# Shaping a minibinder for a DUF4404 family protein

The target is a DUF4404 family protein from Xanthomonadaceae, possibly just one domain of it. The binding site lies almost entirely on its helices, and the binder is an 81-residue, three-helix miniprotein. All structures and binding effects here are predicted by computer, not measured.

Target sequence: MNATAALDRQALIDRLDELRNEGAISATEHAELLEHFDSMQRDLREEMARLEPEYSRRLRDDGQPAADHWLTEVAETLGRHYGEATRRLTQRLSAVTGVTH

Starting binder: MSEEEVLERLRERAEEARRRVEERIREKLEEAGDDEARRARIINMAYLGEILLGRPDLSSLEQAIREIVLAAFVDMLLDDV

Each design applies one or two swaps to the best design so far, which at first is the starting binder.

## Around target Y55 and the binder's periphery

Binder E62, in helix 3, rests against target M48, near the like-charged target E52, while binder L70 has no steady contact. Would E62W and L70Y together be worth keeping?

No, predicted binding declines, and no reliable bound arrangement emerges. Tryptophan removes a possible repulsion but may be too bulky here, although either swap could be responsible.

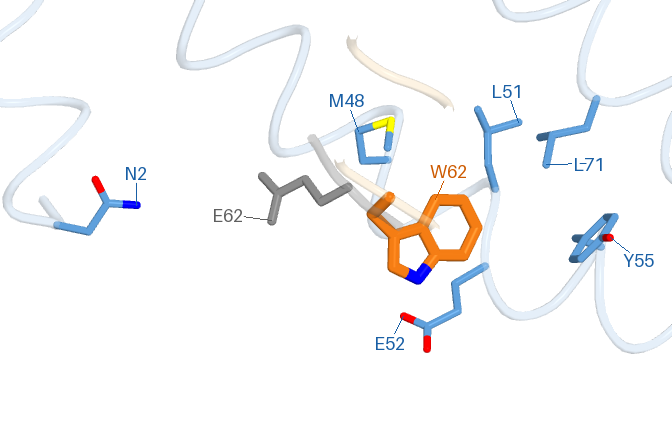
E62W near target M48, E52 and Y55, with the old side chain in gray, the new one in orange and target residues in blue. Only one of the repeated predictions is pictured each time, with dashes for its possible hydrogen bonds; the text goes by what most predictions agree on, which may be fewer bonds.

Binder V6, in helix 1, lies against target Y55, L59 and Q64. How does V6T affect the bound state?

Its predicted stability is about the same, so valine stays. Threonine keeps Y55 and Q64 but loses L59, and binder R66 loses its hydrogen bond to target Q41. Threonine's similar branched shape probably makes it an adequate stand-in.

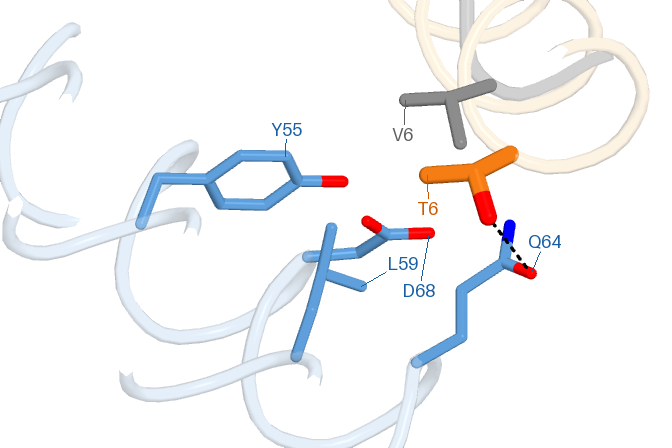
V6T with target Y55, L59, Q64 and D68.

Binder A40, in helix 2, has no regular partner on the target. Can the A40T variant out-bind the best design so far?

No, the two roughly tie in prediction, and alanine stays. Threonine finds no partner either, which likely explains the tie, though binder M76 slips away from target R87.

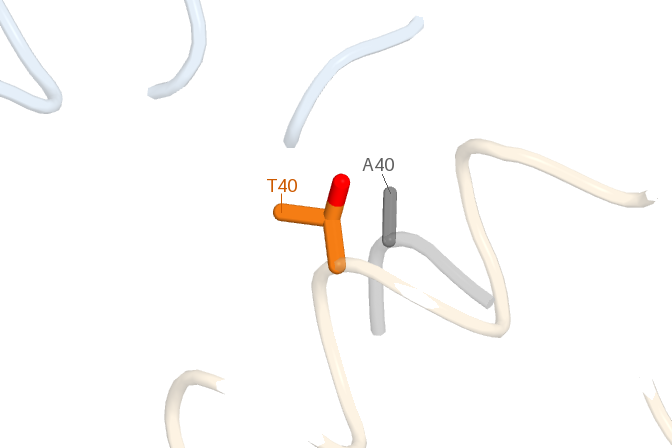
A40T, with the old binder laid onto the new pose and no target residue close enough to draw.

## The middle of helix 3 and the flanking contacts

Binder R55, in a loop, makes no lasting contact, whereas binder V69, in helix 3, nestles among target L44, A75, L78 and Y82. In what direction, if any, do R55Y and V69S move binding?

Downward, by prediction, so both are dropped. The tyrosine stays out of contact, and serine trades valine's packing for a hydrogen bond to the backbone of target A75. A small polar group plausibly suits this hydrophobic patch poorly, but the pair cannot isolate that effect.

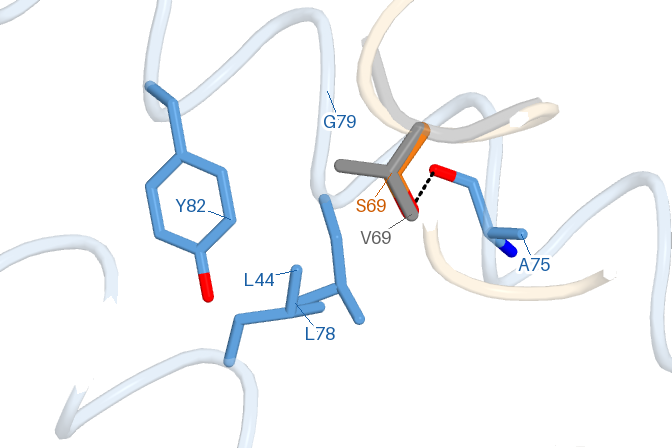
V69S with target L44, A75, L78 and Y82.

Binder R9, in helix 1, only grazes target Q64 and D68. Is R9L worth adopting?

No, binding is expected to weaken, and the binder's placement becomes uncertain. Arginine may offer a useful positive charge near the acidic D68, an attraction that needs little direct contact and that leucine cannot supply.

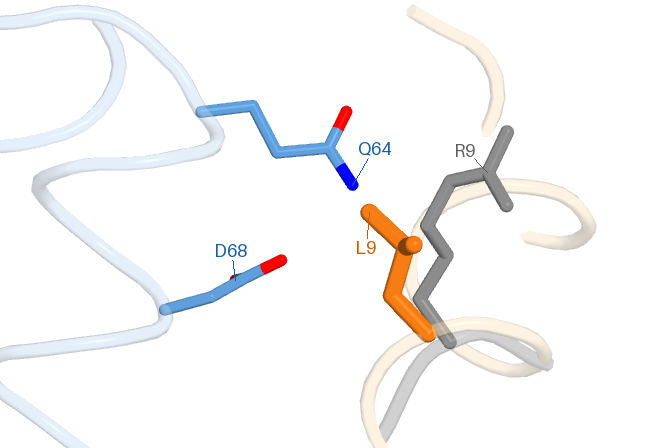
R9L beside target Q64 and D68.

Binder R66, in helix 3, hydrogen-bonds to target Q41 and leans on target L44 and M48, close to the like-charged target R45. What does R66D do to the bound state?

The modelled complex is destabilised, with no dependable pose, and arginine stays. Reversing the charge might seem to suit R45, but aspartate probably lacks the reach of arginine's long side chain.

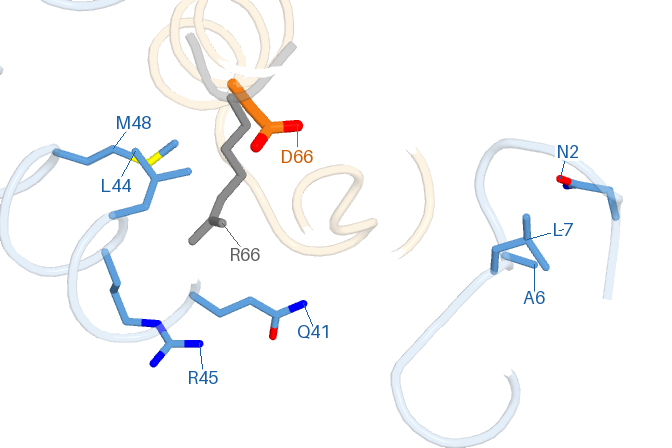
R66D with target Q41, L44, R45 and M48.

Binder N44, in helix 2, brushes target V96 and T97. Can the N44L variant bind better than the best design so far?

No, it is predicted to fall short and is set aside. It settles into no trustworthy pose, and asparagine's faint contacts do not explain why.

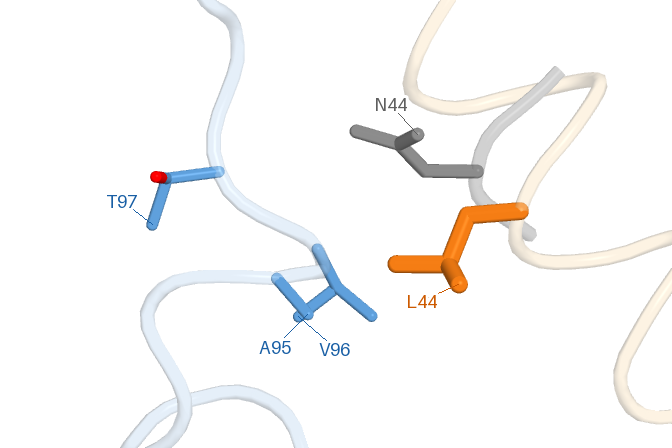
N44L near target A95, V96 and T97, with the variant laid onto the earlier design's pose.

Binder G54, in a loop, has no stable contact with the target. Which way, if any, does G54F shift binding?

Predicted binding stays about level, so glycine remains. The ring only skims target T4 and Q41, probably burying too little surface to matter, and scattered contacts gained elsewhere bring no clear net benefit.

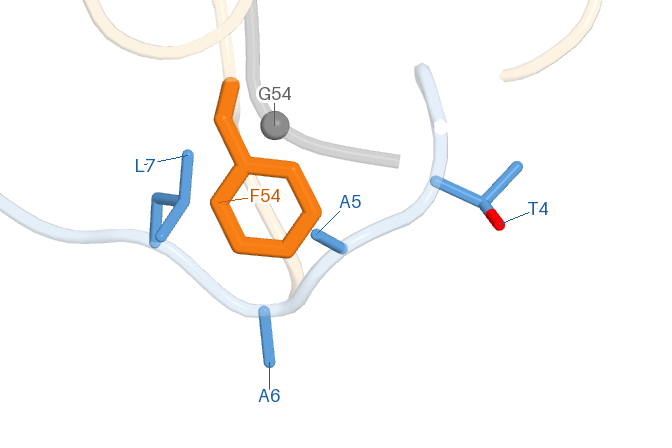
G54F near target T4, A5, A6 and L7, with the old binder laid onto the new pose.

## Helix 2 and the inward face of helix 3

Binder V69 still sits among target L44, A75, L78 and Y82. Would V69I be worth keeping?

Yes, predicted binding improves, and this becomes the best design so far. Isoleucine keeps A75, L78 and Y82 while losing L44. Binder L53 now reaches target M40, and binder R66 gives up its hydrogen bond to target Q41. The extra carbon probably fills the hydrophobic patch better, consistent with the decline in the design carrying serine here.

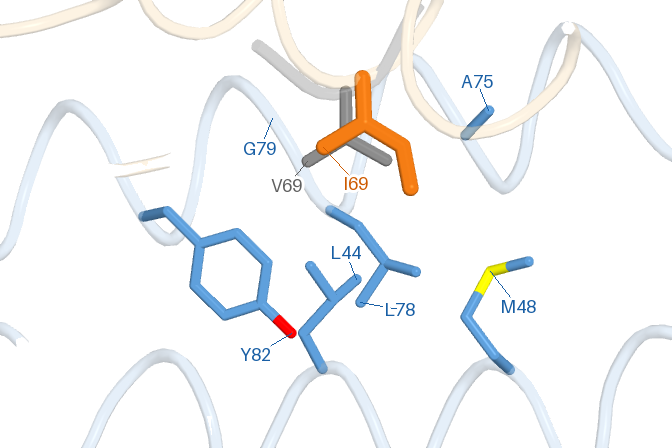
V69I with target L44, A75, L78 and Y82.

Binder M45, in helix 2, rests on target T97. How does M45K bear on the bound state?

It is predicted to stabilise it, and the swap is carried forward with V69I. Lysine makes no steady contact. Binder L77 gains target R87, but binder M76 and D80 lose their packing and salt bridge, respectively, with that residue, and binder L53 leaves target M40. These changes do not explain the gain; lysine may simply suit a water-exposed position.

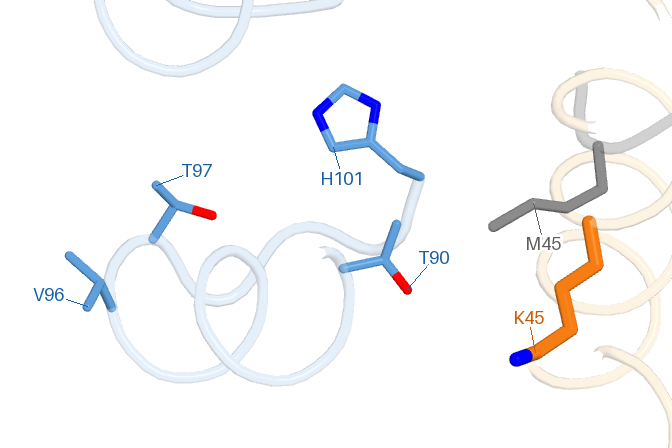
M45K near target T90, V96, T97 and H101.

Binder A72, in helix 3, fits against target E76 and G79. Can the A72R variant out-bind the best design so far?

No, it falls far short in prediction and is discarded. Arginine keeps both contacts but also presses against the like-charged target R80. Binder V6 and R9 lose interactions with target Q64, and binder L77 leaves target G83. Repulsion and crowding where the helices run close are the likely causes.

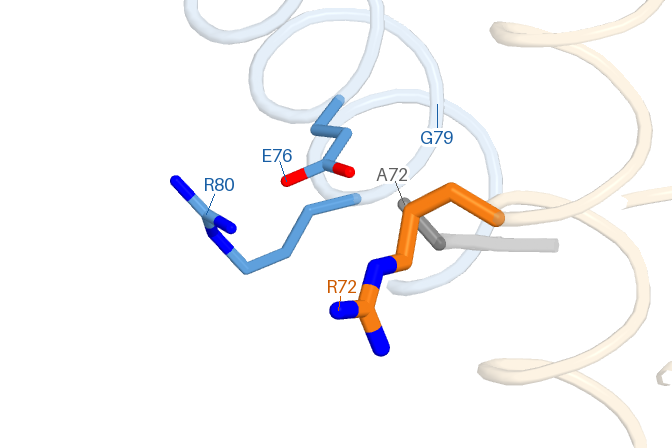
A72R with target E76, G79 and R80.

Binder Q63, in helix 3, has no consistent target partner. In which direction, if any, does Q63H take binding?

Downward, the prediction says, so glutamine stays. Histidine has no partner either, leaving the decline unexplained by contacts.

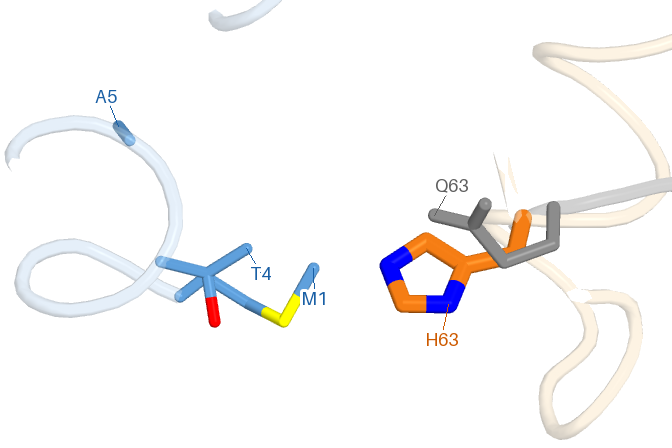
Q63H near target M1, T4 and A5.

## Along helix 3, from target Y55 to R87

Binder L61 lies against target E52 and Y55, and binder L77 against target G83, T86 and R87. Are L61F and L77E worth taking on together?

No, computed binding declines. Phenylalanine adds target L71 to leucine's contacts, but glutamate only brushes target G83, E84 and R87, and binder V6 parts from target Q64. Losing leucine's packing and placing an acid near E84 could be the cost, though the ring may also disturb the fit.

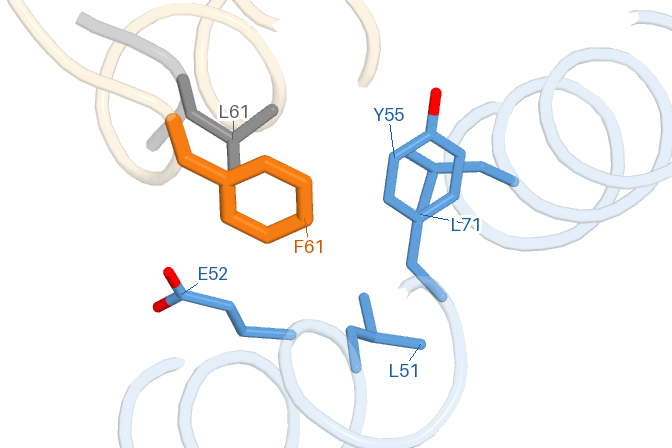
L61F with target L51, E52, Y55 and L71.

Binder R41, in helix 2, touches target T100, and binder A72 meets target E76 and G79. What is the impact of R41V and A72G on the bound state?

It is destabilised in the model, and neither swap is kept. Valine has no steady contact, and glycine makes only glancing ones with target E76, G79 and R80, although binder I68 gains target T72 and E76. With the arginine result, this suggests alanine is a good size for position 72, but R41V may share the blame.

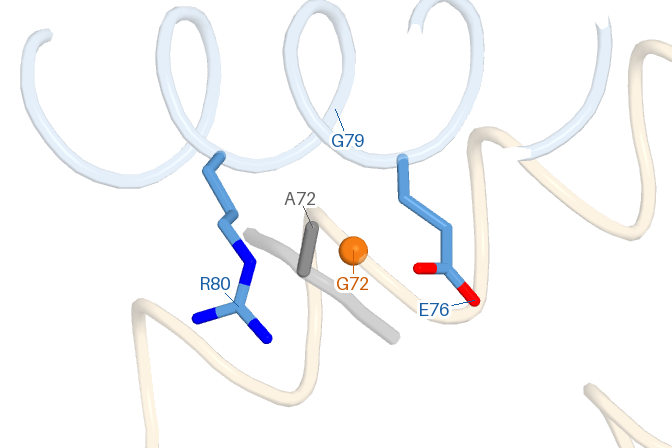
A72G with target E76, G79 and R80.

By now, binder R66 only lightly touches target L44 and M48. Can the R66V variant outdo the best design so far?

No, its predicted binding is far weaker, so arginine stays. Valine does sit against M48, and the contacts do not account for such a drop. Aspartate and valine are both shorter, lack the positive charge and favor helices less than arginine, and any of these differences could matter.

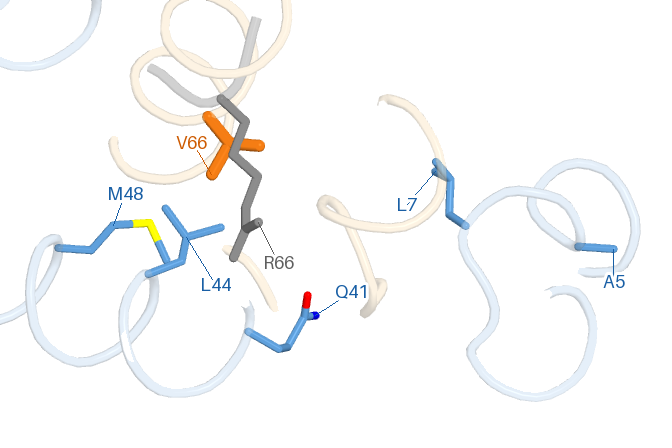
R66V with target Q41, L44 and M48.

Binder L53, in helix 2, currently has no firm contact, while binder F73, in helix 3, spans target M40, G79, Y82, G83 and T86. Where, if anywhere, do L53F and F73Y move binding?

Upward, as predicted, and both join the best design so far. Binder F53 reaches target M40 and L44, while binder Y73 keeps the old ring's contacts and adds a hydrogen bond to T86. Extra hydrophobic burial and a well-placed hydroxyl could each help, but neither is tested alone.

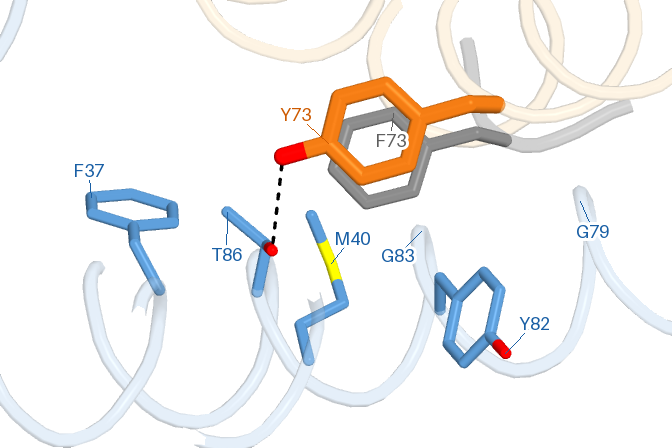
F73Y with target M40, G79, Y82, G83 and T86.

Binder D79, in helix 3, just grazes target R87. Would D79E be worth keeping?

Not especially; predicted binding hardly changes, and aspartate stays. The longer glutamate forms a salt bridge with R87, but such pairs at an interface's edge often gain little because water competes for both charges.

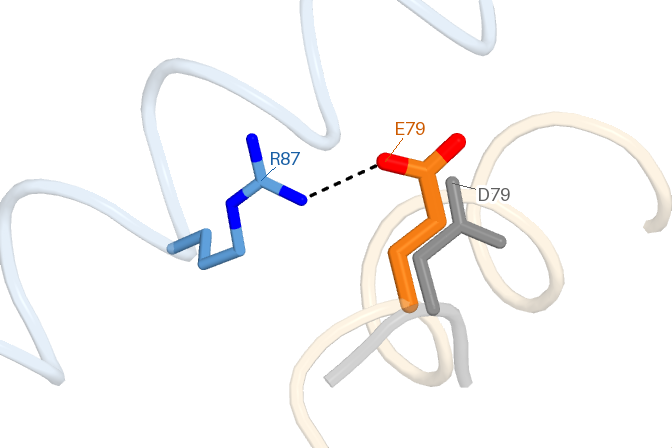
D79E beside target R87.

## The whole interface

The best design overall carries M45K, L53F, V69I and F73Y. It is predicted to bind far better than the starting binder, with a confidently modelled interface.

Final binder: MSEEEVLERLRERAEEARRRVEERIREKLEEAGDDEARRARIINKAYLGEILFGRPDLSSLEQAIREIILAAYVDMLLDDV

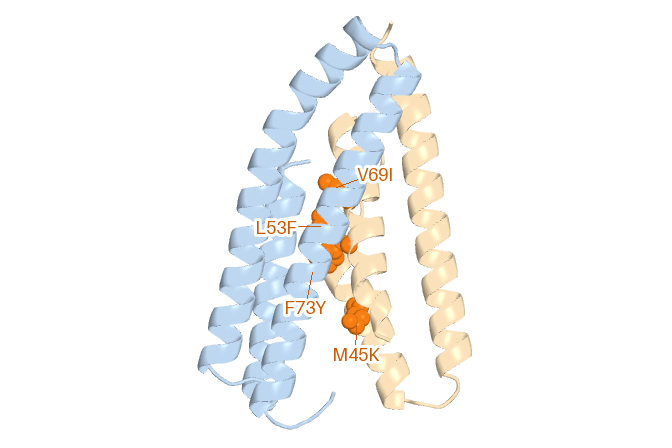
The final complex, with the target in pale blue, the binder in pale orange and the side chains that differ from the start as orange spheres.

What does this target want from a binder? The predictions favor a largely hydrophobic face along helix 3. Binder L61 and I65 cover the region around target M48, Y55 and L71, and isoleucine at 69 fits against target A75 and Y82. Alanine at 72 and an aromatic ring at 73 meet the target helix around G79, followed by binder M76 and L77 around target G83.

On the flanks, binder V6 and L10 lie against target Y55, and binder L48, L52 and F53 cover target F37, M40 and L44. Phenylalanine at 53 and tyrosine at 73 are favored as a pair. The predictions also favor lysine over methionine at binder position 45, and retaining binder R9, N44, Q63 and R66 despite their sparse contacts.

The clearest things to avoid are a bulky positive side chain at binder position 72 and short replacements for binder R66. Serine at 69 and glutamate at 77 are suspect too, though each appears only alongside another swap. A new contact alone, whether a salt bridge at the edge or a ring skimming the surface, is no assurance of better predicted binding.